User: I have a nanobody (VHH) designed against an SH3 domain-containing protein from Actinomadura.

Target: MKTWQTAALAVPLITFSMLAPAQAEASQTARPRPVHTCRWNVIRVHDHHVLRVRTGPGRRFRVVGHLRHDARRVPGDCRKSRHGWVYLHRPKGWADGHFLRKVR

Starting design: QVQLVESGGGLVQAGGSLRLSCAASGFTVRDALNYWYRQAPGKEREWVAAIFDGGGSTRYADSVKGRFTISRDNAKNTVYLQMNSLKPEDTAVYYCNVAIAAPGDTSKQYWGQGTQVTVSA

Modelled complex:
């Protein structure tokens, strides 16, 4: 018997709470010392896409998770790294600041 | 065309085992982040397990640790979820999910259509 898919539950990521797990697994090569916590919204990510979260500030670092395209008020460091990456606190890890907007 | 087809669901008694398969086409499972999610009736979809690219490290939700094992077979381009010591609370539709590299340090997510797992008391 062919696979019988019960229901096509093409559920958009924006409507469900669970994101792919994200965490900083290995000691990163560099992590800024936080001065205080800021909040960040994910921007410029298509609705069927997610933003990568990495073990370090750059594309050469291993991916450890994702953020929803519409994630809001993600806690992170207030300063970007030298190359524009933001260290996030929950999930722990680095994301490209091009896709993040600091919010009050 | 990325496709994910889950199979191996069914009815099983509590304490039993099932092995779910997620046959992938249009990408190489070794090069992607592969996940299992589940959704019980009336509940939000929840993450169950992940297998990461590279070294293939795995992570599990607390509710399934020690009972479920995610794995992959790169030669068959297939991801598995071995479910042991099943409980009625594990009753759900189980979904395979993959996040594949896309431009601008993003990933595009793809979902299978799900396979029903029913665990009777």
């Amino acid at each position: 018997m062919k696979t019988w898919q019960t229901a096509a539950l093409a559920v958009p990521l924006i409507t469900f709470s669970m994101l792919a797990p994200a965490q900083a697994e290995a000691s990163q090569t560099a992590r800024p010392r936080p001065v205080h916590t800021c909040r960040w919204n994910v921007i410029r990510v298509h609705d069927h896409h997610v933003l990568r979260v990495r073990t370090g500030p750059g594309r050469r670092f291993r991916v450890v998770g994702h953020l929803r395209h519409d994630a809001r008020r993600v806690p992170g460091d207030c300063r970007k790294s030298r190359h524009g990456w933001v260290y996030l606190h929950r999930p722990k890890g680095w994301a490209d600041g091009h896709f993040l907007r600091k919010v009050r | 065309q990325v496709q994910l087809v889950e199979s191996g669901g069914g009815l099983v008694q509590a304490g039993g085992s099932l092995r779910l398969s997620c046959a992938a086409s249009g990408f190489t499972v070794r090069d992607a982040l592969n996940y299992w999610y589940r959704q019980a009736p009336g509940k939000e979809r929840e993450w169950v397990a992940a297998i990461f690219d590279g070294g293939g490290s795995t992570r599990y939700a607390d509710s399934v640790k020690g009972r479920f094992t995610i794995s992959r077979d790169n030669a068959k381009n297939t991801v598995y979820l071995q479910m042991n010591s099943l409980k009625p609370e594990d009753t759900a539709v189980y979904y395979c999910n993959v996040a594949i590299a896309a431009p601008g340090d993003t990933s595009k997510q793809y979902w299978g259509q799900g396979t029903q797992v029913t665990v009777s008391a």

How does it sit?

Advisor: Mostly through CDR3. Numbering each chain sequentially, binder D105, S107 and Q109 make backbone hydrogen bonds to target R52, V50 and H48, while binder L33, Y35 and A99 meet target H66. Every structure and outcome here is a computational judgement, not a measurement.

User: Binder A102 in CDR3 grazes target H49 and R52. What does A102→F do to complex formation?

Advisor: Complex formation is predicted to be disfavoured, so the starting design remains the parent, the best so far. The phenylalanine rests against target H49, but the pose shifts, perhaps to accommodate the ring.

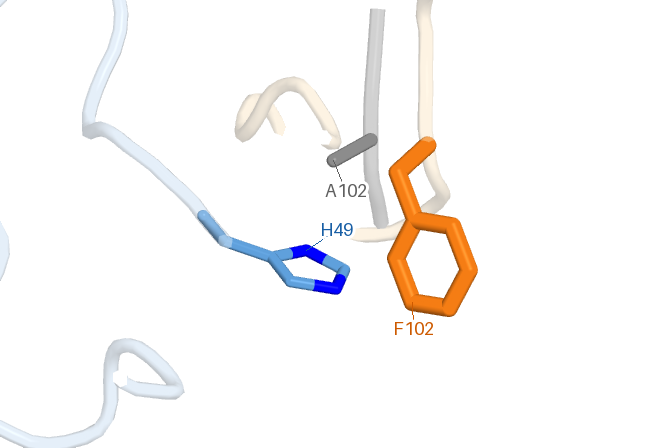
A102→F beside target H49, with the old side chain gray, the new one orange and target residues blue. Only one of the repeated predictions is pictured each time, with dashes for its possible hydrogen bonds; a bond that most other predictions lack is treated as absent in the text.

User: In CDR3, A101 brushes target R52 and K108 lies against target H49. Is A101→P + K108→E at least as good as the parent?

Advisor: Yes, it is predicted to roughly match the parent, which stays. The new residues lie against the same partners, and in a shifted pose binder W47 reaches target M18. The mutations could each be neutral or could cancel out.

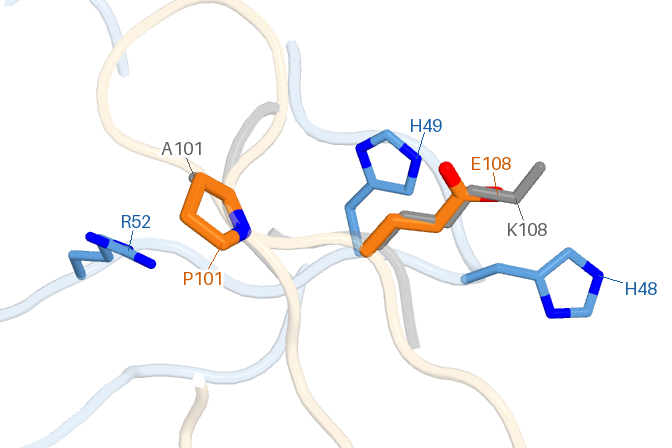
A101→P + K108→E near target H48, H49 and R52, with the parent overlaid.

User: Binder D105 forms salt bridges with target R52 and R54 and touches W85; A102 has only its glancing contacts. What follows for target engagement from A102→W + D105→I?

Advisor: Probably much weaker engagement, with no reliable pose predicted. Isoleucine cannot pair with arginines, and tryptophan adds considerable bulk, so either could be responsible.

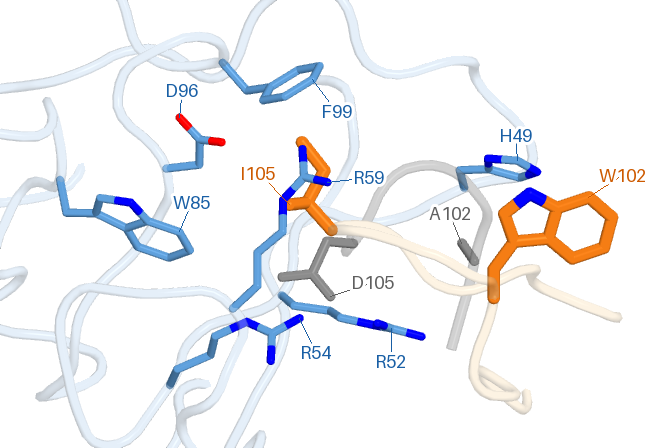
A102→W + D105→I near target H49, R52, R54 and W85.

User: In CDR3, I100 has no steady contact, while the S107 side chain hydrogen-bonds to target R52 and H66. How does I100→G + S107→K affect affinity?

Advisor: Predicted affinity decreases, and the binder's placement becomes uncertain. Lysine would bring positive charge beside an arginine, and glycine may loosen the loop.

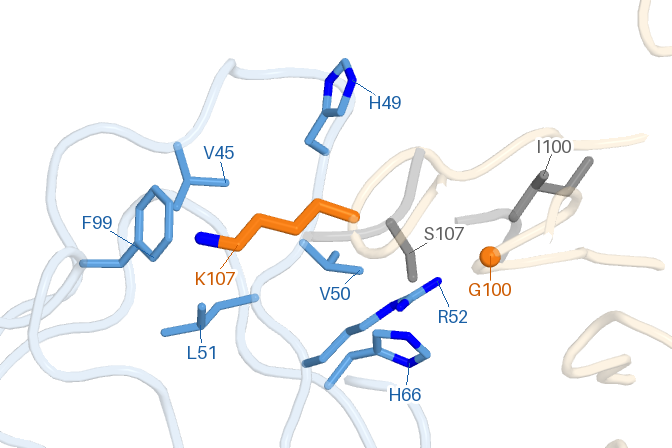
I100→G + S107→K on the parent's pose, near target V50, R52 and H66.

User: And S107→F alone, replacing that same hydrogen-bonding serine: a help, a hindrance, or neither?

Advisor: A large predicted hindrance, leaving no dependable pose. The space between target R52 and H66 seems to suit a small hydrogen-bonding group better than a bulky nonpolar ring.

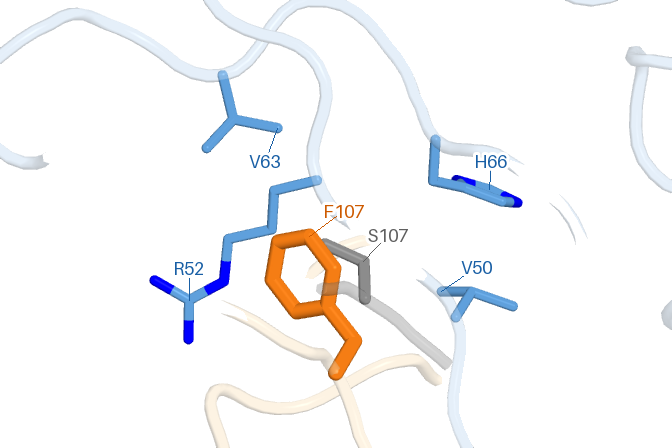
S107→F among target V50, R52, V63 and H66.

User: What does D105→N do to complex formation, given the aspartate's salt bridges to target R52 and R54?

Advisor: Complex formation is predicted to be disfavoured. Asparagine keeps the backbone bond to target R52 and hydrogen-bonds to R54 and D96, but both salt bridges go. Since the side chains are nearly the same size, the negative charge is probably what matters.

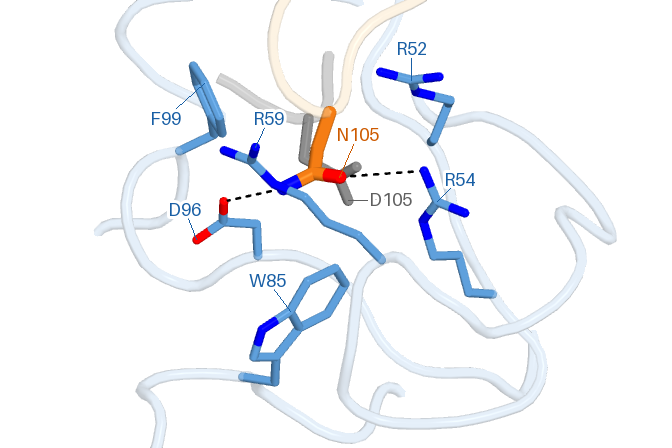
D105→N near target R52, R54, W85 and D96.

User: The binder's own R59, in CDR2, has no steady contact, and its G104 in CDR3 skims target R59 and F99. Does R59→Y + G104→S at least equal the parent?

Advisor: No, it is predicted to fall far short, without a convincing pose. The contacts don't explain this, though glycine may permit a loop turn that serine resists.

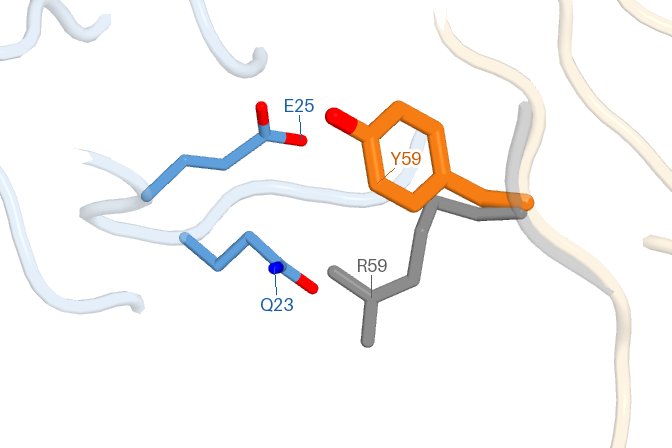
Binder R59→Y on the parent's pose, near target Q23 and E25.

User: In CDR3, A99 touches target H66 and K108 touches target H49. What follows for engagement from A99→L + K108→P?

Advisor: Probably weaker engagement. Both contacts persist, the leucine also reaches target V50, and binder T106 gains a hydrogen bond to target H49. Added contacts need not mean a better fit: proline may strain the backbone where it pairs with the target, or leucine may crowd it.

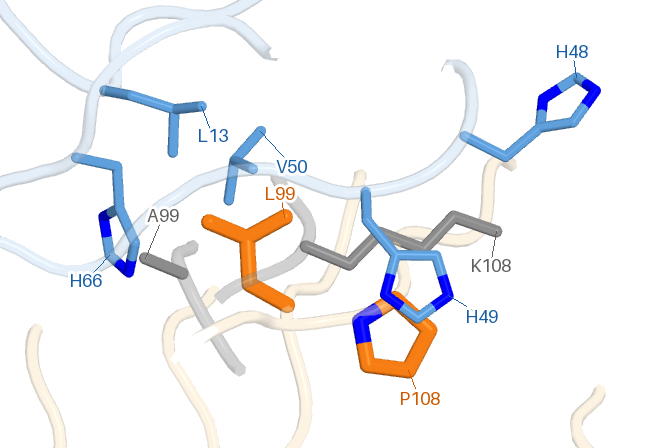
A99→L + K108→P near target H49, V50 and H66.

User: How does S107→D + K108→E affect affinity? The serine bonds to target V50, R52 and H66, and the lysine lies against H49.

Advisor: Predicted affinity increases, and this candidate becomes the parent. Binder D107 keeps the bonds to target V50 and H66 and forms a salt bridge with R52, while binder E108 stays against target H49. Extra negative charge plausibly suits this arginine-rich face, although neither mutation is isolated here.

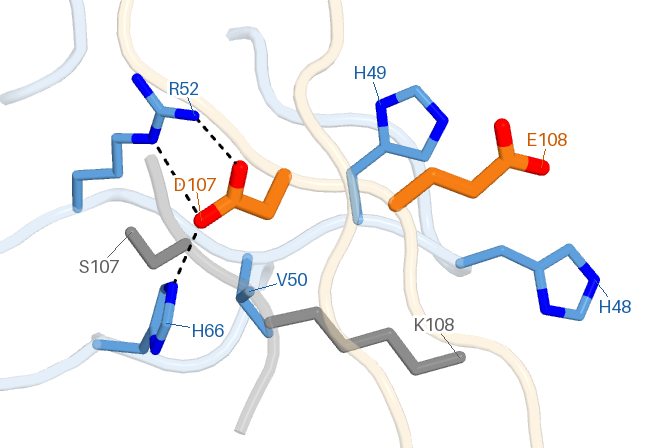
S107→D + K108→E near target H49, V50, R52 and H66.

User: Binder D105 still pairs with target R52 and R54, and its neighbour T106 nestles against target V45, L51 and F99. What is your verdict on D105→Y + T106→R?

Advisor: A large predicted hindrance, with no trustworthy pose. The candidate removes an acid facing arginines and puts a long cation in a largely hydrophobic spot; either could be costly.

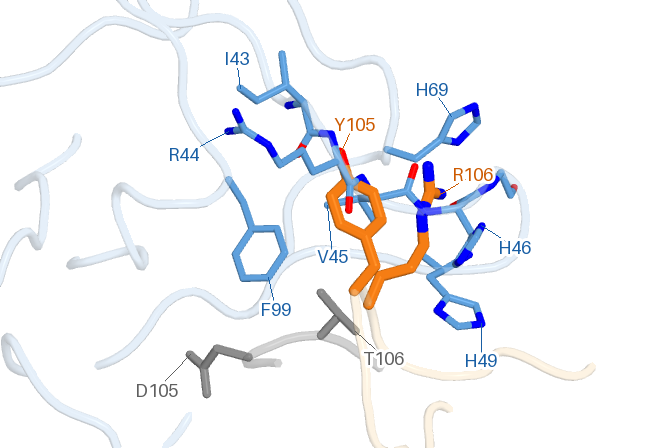
D105→Y + T106→R on the parent's pose, near target V45, H49 and F99.

User: Binder D107 bonds to target V50, R52 and H66, and E108 touches target H49. What does D107→S + E108→F do to complex formation?

Advisor: Complex formation is predicted to be strongly disfavoured, and no clear pose emerges. Serine at 107 supports a pose in the starting design, so suspicion falls on the phenylalanine, or on losing both acids together.

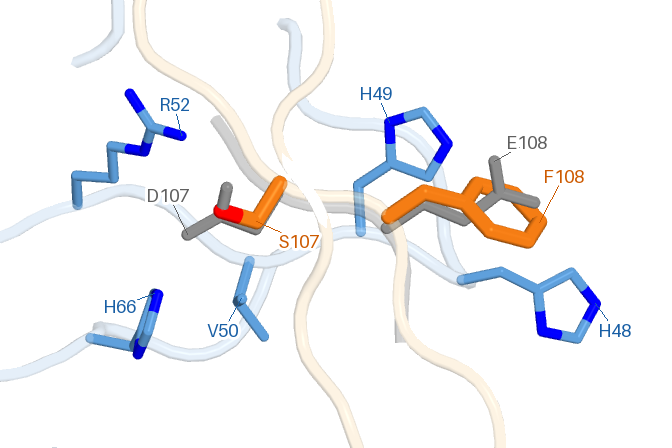
D107→S + E108→F on the parent's pose, near target H49, R52 and H66.

User: Is D105→E at least as good as the parent, whose aspartate bridges target R52 and R54?

Advisor: Yes, it is predicted to be about level, so the parent stays. The longer glutamate bridges target R54 and R59 and lies against W85, D96 and F99. Nearby loop residues gain hydrogen bonds, but binder L33 loses target V63, so gains and losses may balance.

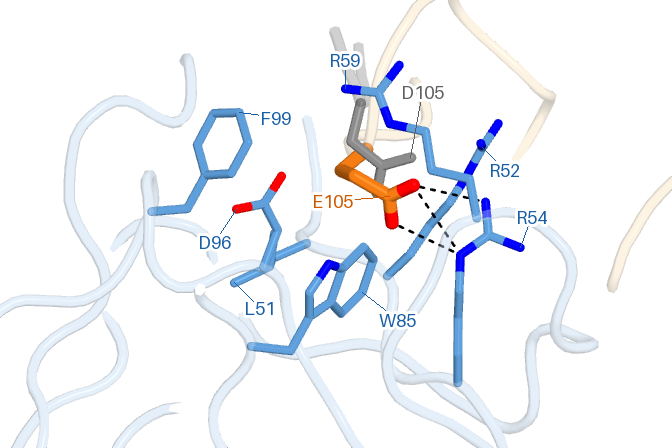
D105→E near target R52, R54, R59 and W85.

User: Binder F52 in CDR2 now leans on target V64. What follows for engagement from F52→Y?

Advisor: Probably no real change in engagement, and the parent is kept. Tyrosine retains the contact and hydrogen-bonds to the backbone of target V64. That bond may merely replace one the hydroxyl would make with water.

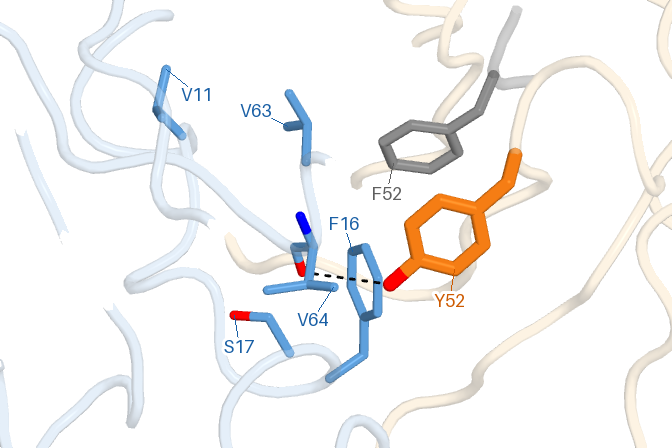
F52→Y beside target V63 and V64.

User: Binder A50 in CDR2 has no steady contact, and A102 just grazes target H49. How does A50→Y + A102→D affect affinity?

Advisor: Predicted affinity drops sharply, and no pose is credible. Such sparse contacts offer no explanation, but evidently an added acid does not guarantee a predicted gain.

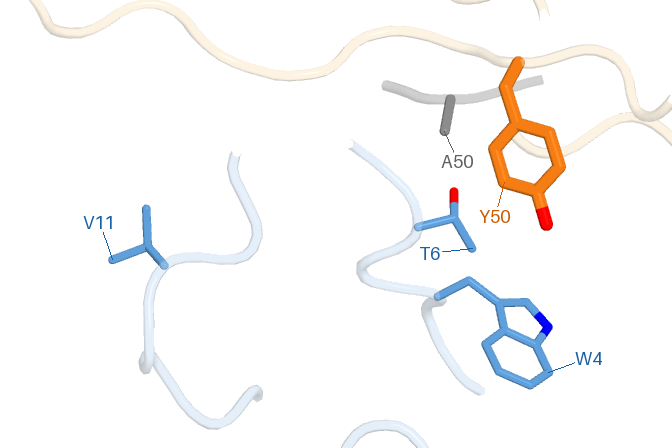
A50→Y near target W4, T6 and V11.

User: Binder L33 in CDR1 touches target V63, and F52 touches target V64. Is L33→Y + F52→L a help, a hindrance, or neither?

Advisor: A predicted help, giving a new parent. Binder Y33 spans target V63 and H66, and binder L52 still meets target V64, although the pose shifts and binder D105 loses its salt bridge to target R52. The larger ring may cover this patch better while leucine makes room, but the credit belongs to the pair.

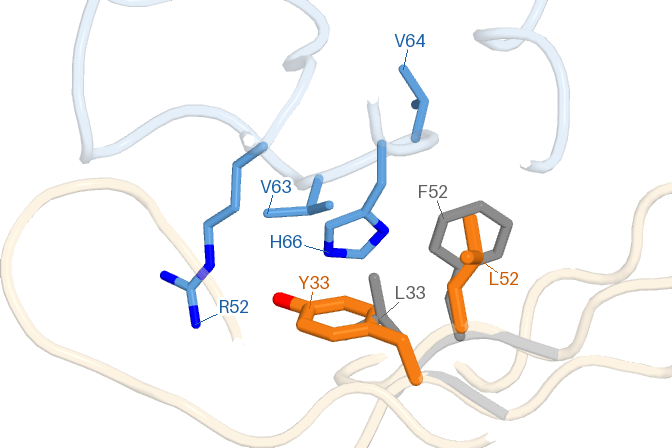
L33→Y + F52→L near target V63, V64 and H66, with the previous parent overlaid.

User: In this parent, D105 bridges target R54 and R59 and keeps its backbone bond to R52. What does D105→E do to complex formation here?

Advisor: Complex formation is predicted to be favoured, and the mutation is carried forward. Glutamate preserves those bonds and adds packing against target R59, W85, D96 and F99. Binder G104 and T106 gain hydrogen bonds to target R52 and H49, respectively. The same mutation is neutral in the earlier parent, perhaps because there it costs the target V63 contact and a salt bridge to R52.

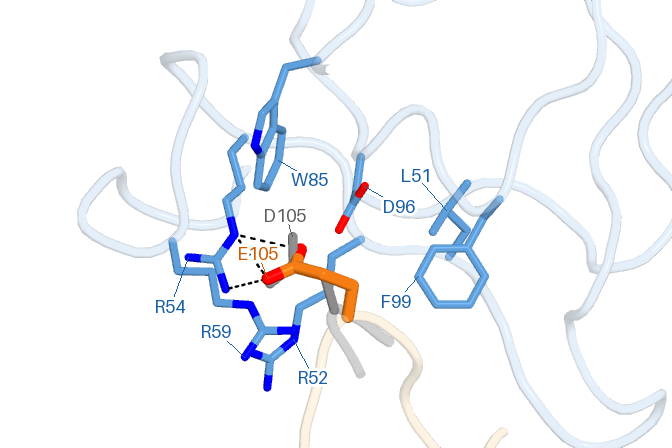
D105→E among target R54, R59, W85 and F99.

User: The backbone of binder G104 bonds to target R52, and E105 bridges target R54 and R59. Does G104→D + E105→R at least equal the parent?

Advisor: No, it is predicted to fall far short, with the binding pose unresolved. Arginine at 105 would face like charges, and replacing the glycine may distort the loop.

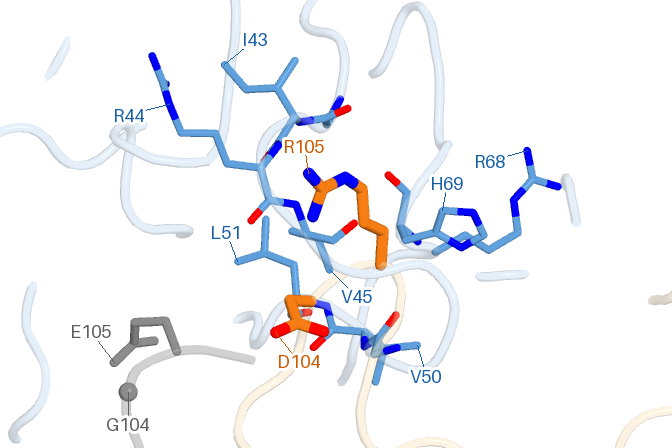
G104→D + E105→R on the parent's pose, near target V45, H49 and V50.

User: Binder A101 only brushes target R52. What follows for engagement from A101→P alone?

Advisor: Probably stronger engagement, so it becomes the parent. Proline makes the same faint contact, which doesn't explain the gain. It may stiffen CDR3 in a useful shape, though no benefit appears when it accompanies K108→E in the starting design.

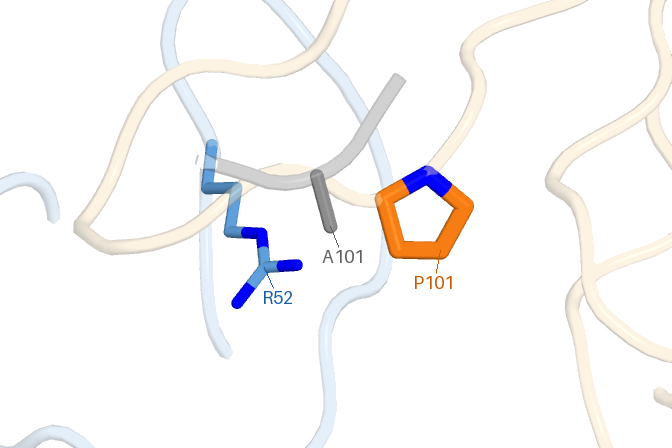
A101→P beside target R52.

User: Which design is best overall?

Advisor: That one, carrying L33→Y + F52→L + A101→P + D105→E + S107→D + K108→E. It is predicted to bind far better than the starting design, with a confidently modelled interface.

Final design: QVQLVESGGGLVQAGGSLRLSCAASGFTVRDAYNYWYRQAPGKEREWVAAILDGGGSTRYADSVKGRFTISRDNAKNTVYLQMNSLKPEDTAVYYCNVAIPAPGETDEQYWGQGTQVTVSA

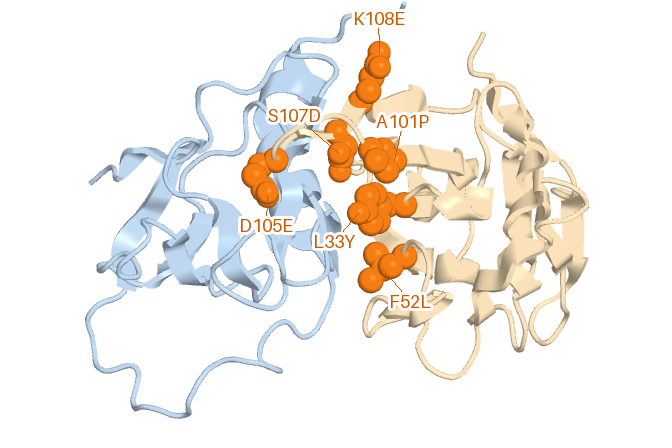
The final complex, with the target pale blue, the binder pale orange and changed side chains as orange spheres.

User: What does this target want from a binder?

Advisor: The predictions favour an acidic CDR3 whose backbone pairs with target H48, V50 and R52. Binder position 105 needs a negative charge for target R54 and R59, with glutamate preferred in the later parent. Position 107 suits a small polar residue, particularly aspartate between target R52 and H66, accompanied by glutamate at 108 against target H49. Between them, binder T106 sits against target V45, H49 and F99.

Alongside, the predictions favour binder Y33 and L52 together over target V63, V64 and H66, with binder Y35 and A99 also meeting that histidine. Proline at binder 101 and glycine at 104 may support the loop's shape.

They disfavour removing the charge at binder 105 and placing phenylalanine at 102 or 107. Candidates that introduce a positive charge at 105 to 107 or replace G104 also fare poorly, though always with a second mutation present, so those warnings are less certain.